Student: The target is a DUF4318 domain-containing protein from Clostridium perfringens, possibly just one domain of it: MSLSKVAKELNGVTSFKNRTLAIDLKSKPKTKEEFFQILERHCSTSNISLEYIEKDLPAIVKMNGVLNKAEISYYYDLTGVLVYAIKITEL

The starting design is a 91-residue minibinder: MELEFEGGRVVILSFDEERRLFEMKVFVRGGEYYVHFDLNEGIARVFGEDGSPATKEETRRVMDFLKRYFPEIAPYLPDEVRRLLERLLNQ

This is the structural model for those sequences.
Amino acid sequence: MSLSKVAKELNGVTSFKNRTLAIDLKSKPKTKEEFFQILERHCSTSNISLEYIEKDLPAIVKMNGVLNKAEISYYYDLTGVLVYAIKITEL
Amino acid sequence: MELEFEGGRVVILSFDEERRLFEMKVFVRGGEYYVHFDLNEGIARVFGEDGSPATKEETRRVMDFLKRYFPEIAPYLPDEVRRLLERLLNQ
Repeated sequence: MSLSKVAKELNGVTSFKNRTLAIDLKSKPKTKEEFFQILERHCSTSNISLEYIEKDLPAIVKMNGVLNKAEISYYYDLTGVLVYAIKITEL
Repeated sequence: MELEFEGGRVVILSFDEERRLFEMKVFVRGGEYYVHFDLNEGIARVFGEDGSPATKEETRRVMDFLKRYFPEIAPYLPDEVRRLLERLLNQ
């Protein structure tokens, strides 16, 4: 898998002022393993160190040494279409 | 920059021209919401406070507010954002 393909898949990242991040998903992860793979890929492509404190759903992780909760969430786009996302909130 | 109306308020937050992402906050009766325009994907994502999910009904209220006040909001938007919003509002 080329870096350009991975970067294209992660273009749907949204950042909020209050230390919250939302990563767009093409579909809801079907397993915990799929969720972890998505989170790990995001961190790898973004050059973020990742350490699991609680490897579960929701996950408690250190990202570049900072404690975060990562969980499956969602939003609606302006036209009303539901999109799943990983929400990462600094603790 | 803030735009105030009888039915709410719009706060322009940022425009990341490199990633083609534009963000504004919309205040309507019932709450405050982030609206994140992705010019590459041609969508506008709607989130509640701090990335919390907004309901489908809350998202619809944001859309209705933006549609009602579009003529007054449009002059303050970058051209690409204005065109995207206009397209989304008229679907």

How does it sit?

Tutor: Every structure and outcome here is computed, not measured. The binder's fifth strand pairs with a target strand, its Ala44 and Val46 making backbone hydrogen bonds to target Leu78 and Tyr76. Binder Thr59, Met63, Leu66 and Leu88 gather around that leucine. Binder Arg45 forms a salt bridge with target Asp24, while binder Tyr34, His36 and Phe47 cover target Thr14 and Phe16.

Student: What happens to binding if we mutate binder Asp50 to Gly and Glu57 to Arg?

Tutor: It is predicted to weaken. Asp50 hydrogen-bonds to target Asn18, which glycine does not replace, and position 57 has no steady contact either way. The binder shifts, gaining a backbone hydrogen bond to target Lys87 but losing its Tyr34 and His36 contacts. We keep the starting design.

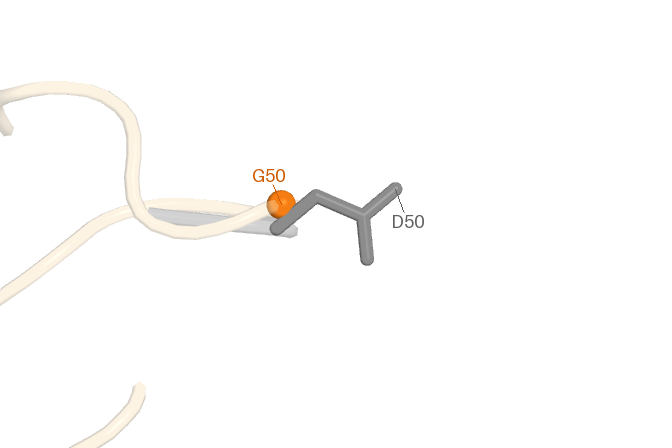
Asp50 to Gly, with no target residue near enough to draw; close-ups show old side chains gray, new ones orange and target residues blue. In every panel, a dashed line is a polar contact in that particular model; the discussion ignores those that don't recur across predictions.

Student: Summarise the consequence of Ala54 to Pro with Thr59 to Gln.

Tutor: Reduced binding is predicted. Pro54 rests on target Tyr76, and the longer Gln59 adds a hydrogen bond to target Leu78's backbone. But the binder moves, and its His36 and Phe47 lose target Thr14. Local gains apparently cost contacts elsewhere.

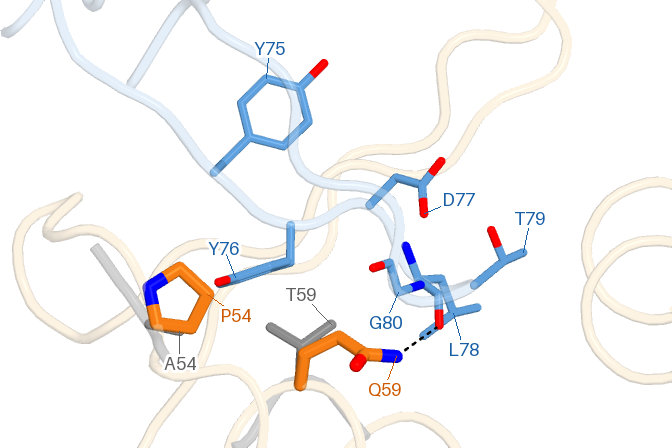
Thr59 to Gln and Ala54 to Pro, with target Tyr75 through Gly80.

Student: With Val46 to Tyr and Ala54 to Asp, would the complex be more or less stable?

Tutor: Much less stable, in the prediction, with no reliable placement of the binder. Val46 pairs with target Tyr76 and lies against Leu78, where a bulky ring may not fit. Asp54 could also contribute.

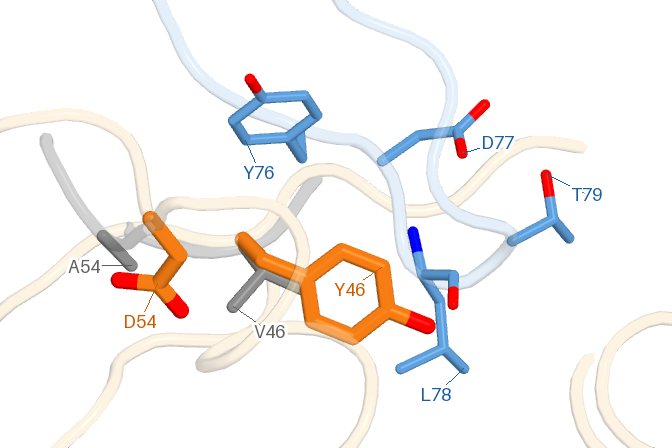
Val46 to Tyr and Ala54 to Asp, with target Tyr76 through Thr79.

Student: Tell me what Ile43 to Asn with Met63 to Ser does to affinity.

Tutor: It sharply lowers predicted affinity, and the arrangement becomes uncertain. Helix residue Met63 covers target Leu78, which serine is probably too short to do. Ile43 only grazes the target but may support the binder's fold.

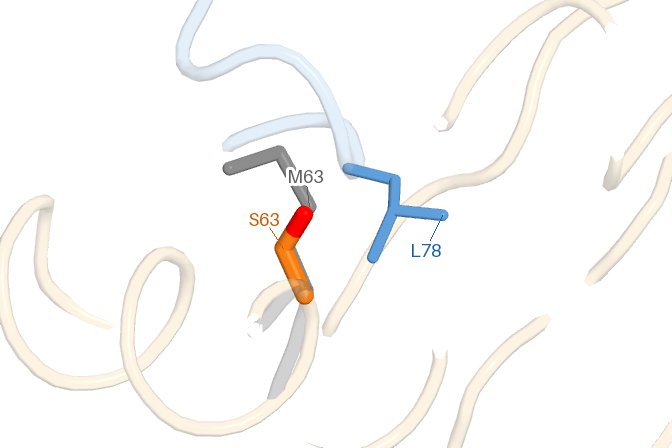
Met63 to Ser, with target Leu78.

Student: What if we go with Thr55 to Ile and Leu89 to Glu?

Tutor: Predicted binding gets much weaker. Position 55 skims target Tyr76 either way, while Glu89 loses leucine's faint contact with target Leu78. The binder slides, its His36 trading target Thr14 for Thr20. A charge near the hydrophobic cluster may be responsible.

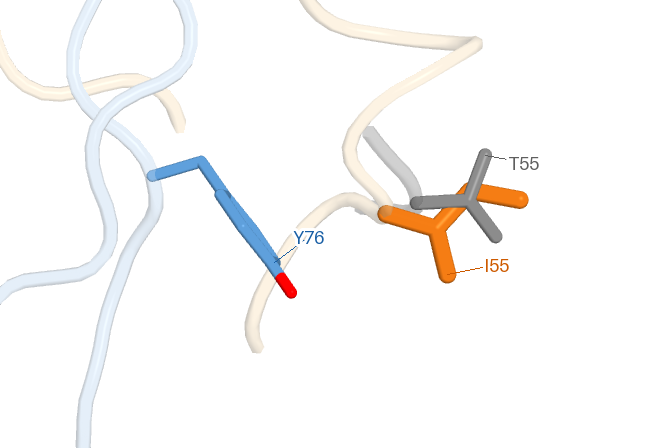
Thr55 to Ile, with target Tyr76.

Student: What is the consequence of Glu23 to Leu with Val62 to Phe?

Tutor: Greatly reduced predicted binding, with no dependable pose. Glu23 only brushes target Ser15, and Val62 target Leu78. Phenylalanine might crowd the helix, but such light contacts leave the result unexplained.

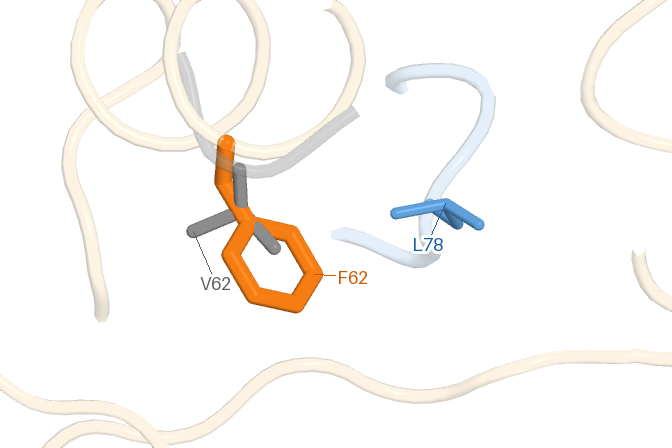
Val62 to Phe, with target Leu78.

Student: Would Tyr34 to Phe with Ile43 to Ala make the complex more or less stable?

Tutor: Far less stable, by the prediction, which cannot settle on a pose. Tyr34 lies against target Phe16, and phenylalanine removes only its hydroxyl. Both replacements of Ile43 accompany large losses, so I suspect the pairing strand needs its bulk, though neither comes alone.

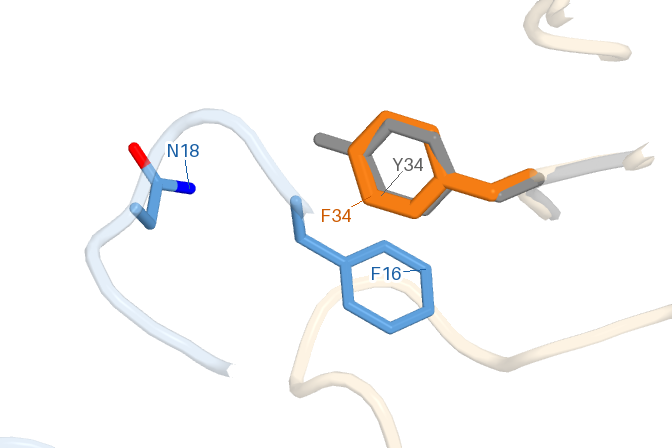
Tyr34 to Phe, with target Phe16 and Asn18.

Student: What do Glu23 to Arg and Lys56 to Glu do to affinity?

Tutor: They lower predicted affinity steeply, leaving no trustworthy pose. Both reverse a charge, one near target Ser15 and the other where the binder's helix meets target Tyr76 and Gly80. Either could be the cause.

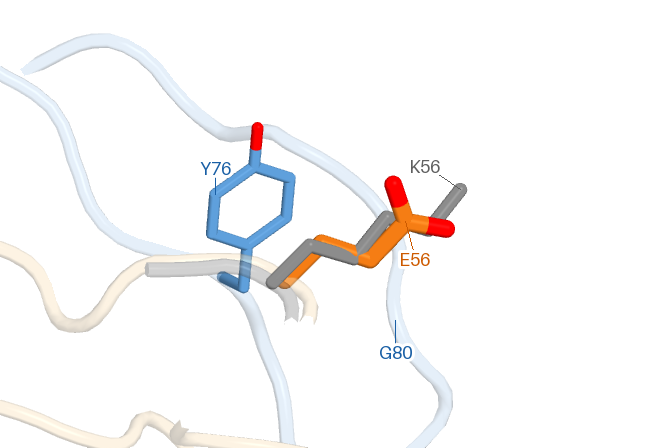
Lys56 to Glu, with target Tyr76 and Gly80.

Student: What happens with Leu21 to Phe and Ala54 to Gly?

Tutor: Computed binding gets far weaker, and the placement is unreliable. Binder Leu21 hardly reaches target Val13, and Ala54 only skims target Tyr74 and Tyr76. The contacts offer little explanation, though glycine may loosen the loop.

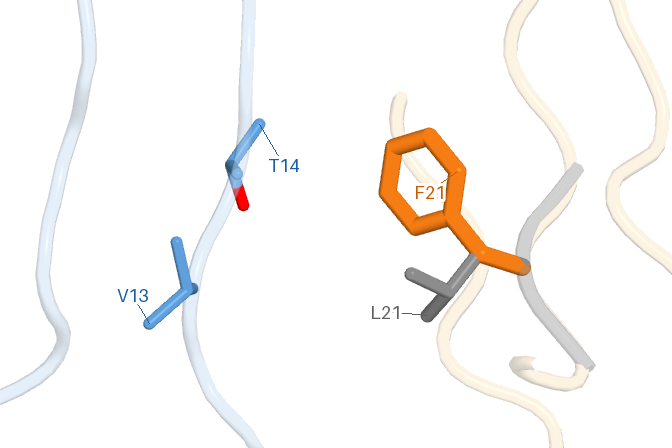
Leu21 to Phe, with target Val13 and Thr14.

Student: Summarise the effect of Phe47 to Trp with Gly51 to Met.

Tutor: Enhanced binding is predicted. Phe47 touches target Thr14, Phe16, Ala22 and Tyr75; in a shifted pose, Trp47 lies against Tyr74, Tyr75 and Lys87. In the loop, Met51 reaches target Thr20 and makes a backbone hydrogen bond to Lys87. Binder Asp16 gains a salt bridge to target Arg19, although binder Tyr34 and His36 lose contacts. The larger side chains plausibly cover the target's sheet better, but they share the credit. This becomes the working design.

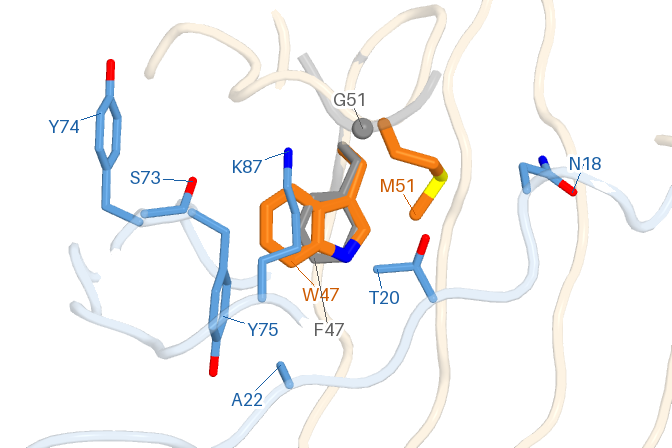
Phe47 to Trp and Gly51 to Met, with target residues including Thr20, Tyr74, Tyr75 and Lys87.

Student: If Leu13 to Lys and Lys56 to Leu went into that, would the complex be more or less stable?

Tutor: About equally stable, as modelled. Position 13 stays marginal, and Leu56 keeps the contact with target Tyr76 while adding Gly80. Position 56 seems to offer hydrocarbon packing, with no need for positive charge. Neither mutation is carried forward.

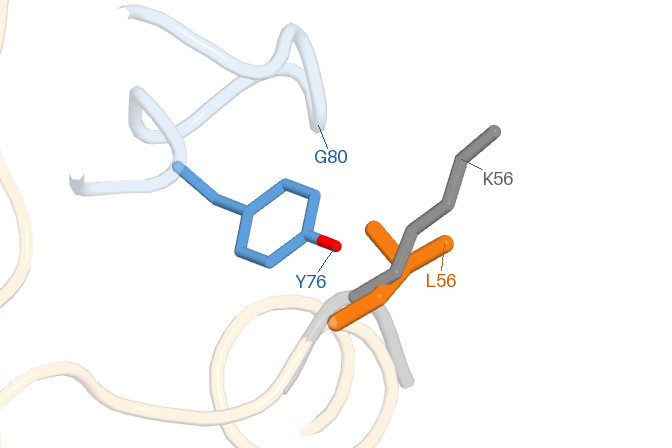
Lys56 to Leu, with target Tyr76 and Gly80.

Student: Tell me what Arg45 to Phe with Leu66 to Tyr does to affinity.

Tutor: It lowers predicted affinity greatly, and no convincing pose remains. Phenylalanine can replace neither Arg45's salt bridge to target Asp24 nor its hydrogen bond to Tyr75. Tyrosine may also be too large where Leu66 meets target Leu78.

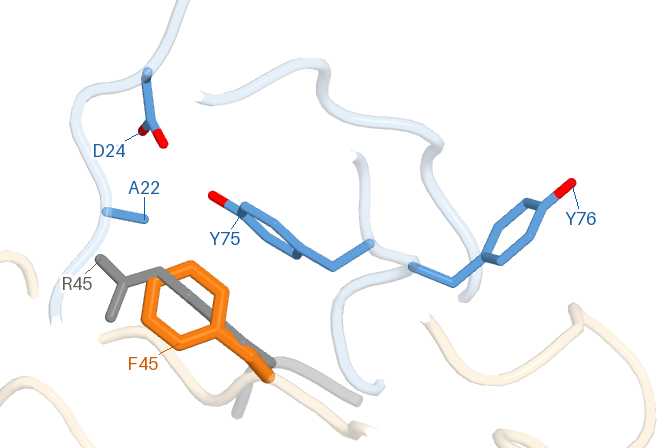
Arg45 to Phe, with target Ala22, Asp24, Tyr75 and Tyr76.

Student: What happens to binding with Val46 to Ala and Pro75 to Leu?

Tutor: It is expected to weaken greatly. Ala46 still pairs with target Tyr76 but no longer reaches Leu78, and the pose shifts. Binder position 75 also loses a faint contact with target Leu3. With both tyrosine and alanine at 46 in poorer designs, valine's size may matter.

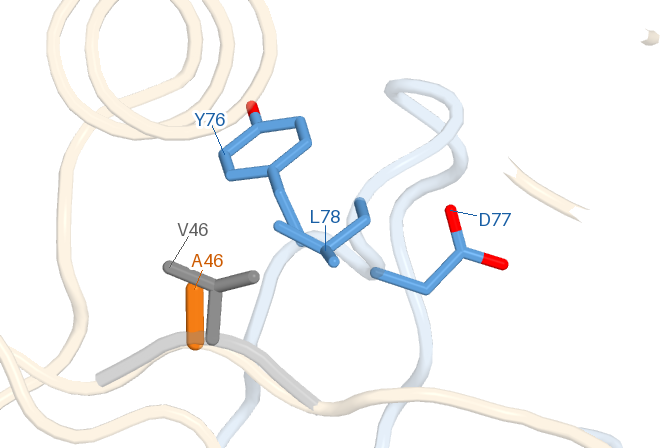
Val46 to Ala, with target Tyr76, Asp77 and Leu78.

Student: Summarise the consequence of Met1 to Phe with Met63 to Arg.

Tutor: Predicted binding is essentially unaltered, so the working design stays. Phe1 meets target Val6 as methionine does. Arg63 still covers target Leu78, which gains binder Leu88 and loses Thr59. Arginine's long stem probably stands in for methionine as serine cannot.

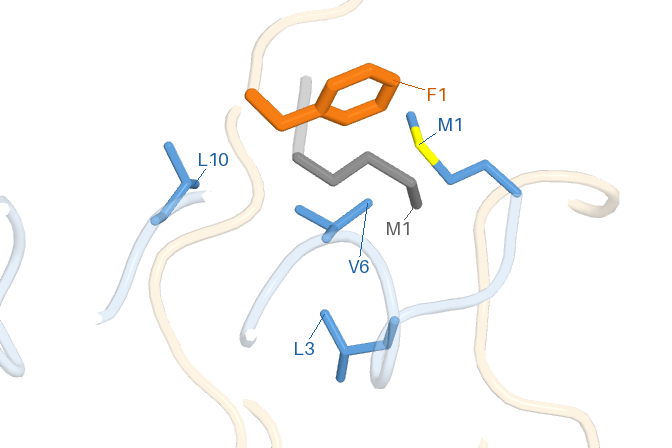
Met1 to Phe, with target Met1, Leu3, Val6 and Leu10.

Student: Would Ala54 to Val with binder Tyr76 to Asn leave the complex more or less stable?

Tutor: Less stable, according to the prediction. The binder's Tyr76 ring rests on target Leu3, and the small, polar asparagine loses that contact. Position 54 stays peripheral, so the missing ring is the likelier cause.

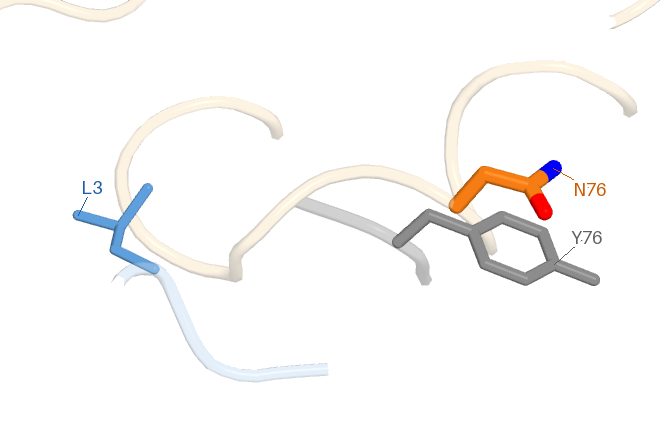
Binder Tyr76 to Asn, with target Leu3.

Student: What do Glu23 to Asp and Tyr34 to Phe do to affinity?

Tutor: They raise predicted affinity. Neither old residue has a steady contact in the working design. Now the shorter Asp23 lies against target Phe16, and Phe34 grazes target Thr14, Phe16 and Leu21. As the binder shifts, its His36 regains target Thr14 and hydrogen-bonds to Val13's backbone, while its Asp16 loses the salt bridge. Trimming both side chains may let the surfaces settle together. Phe34 also appears in a much poorer design, so context seems to matter. Both mutations join the working design.

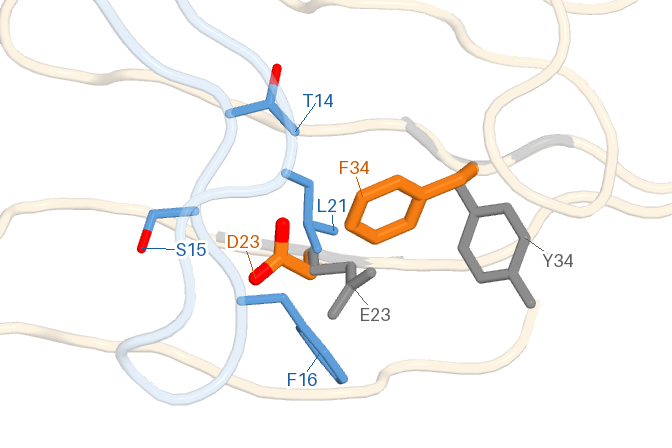
Tyr34 to Phe and Glu23 to Asp, with target Thr14, Ser15, Phe16 and Leu21.

Student: What happens if we go with Ser52 to Gly and Leu88 to Gln?

Tutor: Predicted binding gets much weaker, and the binder adopts a different pose. Helix residue Leu88 covers target Leu78 and Thr79, whereas glutamine keeps only Leu78. Position 52 skims target Lys87 either way. A polar amide may disturb the hydrophobic cluster, or glycine may slacken the loop.

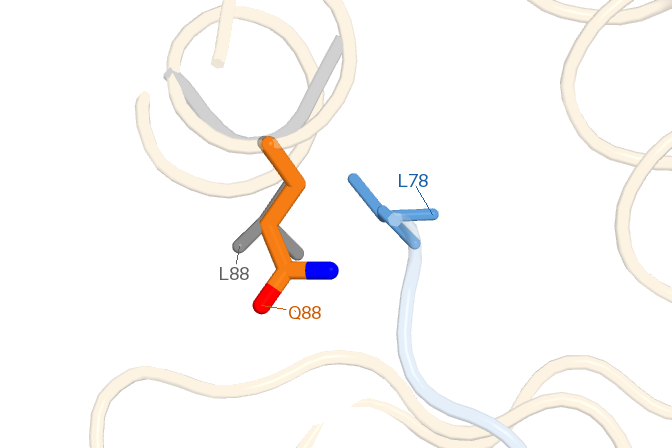
Leu88 to Gln, with target Leu78.

Student: Which design comes out best overall?

Tutor: The one carrying Glu23 to Asp, Tyr34 to Phe, Phe47 to Trp and Gly51 to Met. It is predicted to bind far better than the start, with a confidently modelled interface: MELEFEGGRVVILSFDEERRLFDMKVFVRGGEYFVHFDLNEGIARVWGEDMSPATKEETRRVMDFLKRYFPEIAPYLPDEVRRLLERLLNQ

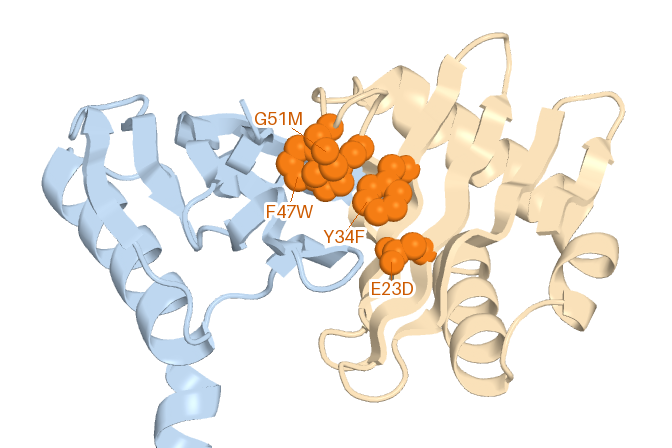
The final complex, with the target pale blue, the binder pale orange and the mutated side chains as orange spheres.

Student: So what does this target want from a binder?

Tutor: The predictions favor a strand that pairs with target Tyr76 and Leu78 through binder Ala44 and Val46. Around that leucine they favor Thr59, a long side chain at 63, and leucines at 66 and 88. Binder Arg45 supplies the charge for target Asp24. Across the target's sheet, they favor large side chains, with Trp47 against target Tyr74 and Tyr75 and Met51 against Thr14 and Leu21. Near target Thr14 and Phe16, they favor Asp23 together with Phe34, alongside a hydrogen-bonding His36.

They argue against resizing Val46, replacing Ile43 or Arg45, and putting short polar groups or extra rings around target Leu78. Since the mutations all come in pairs, these preferences for individual positions remain inferences.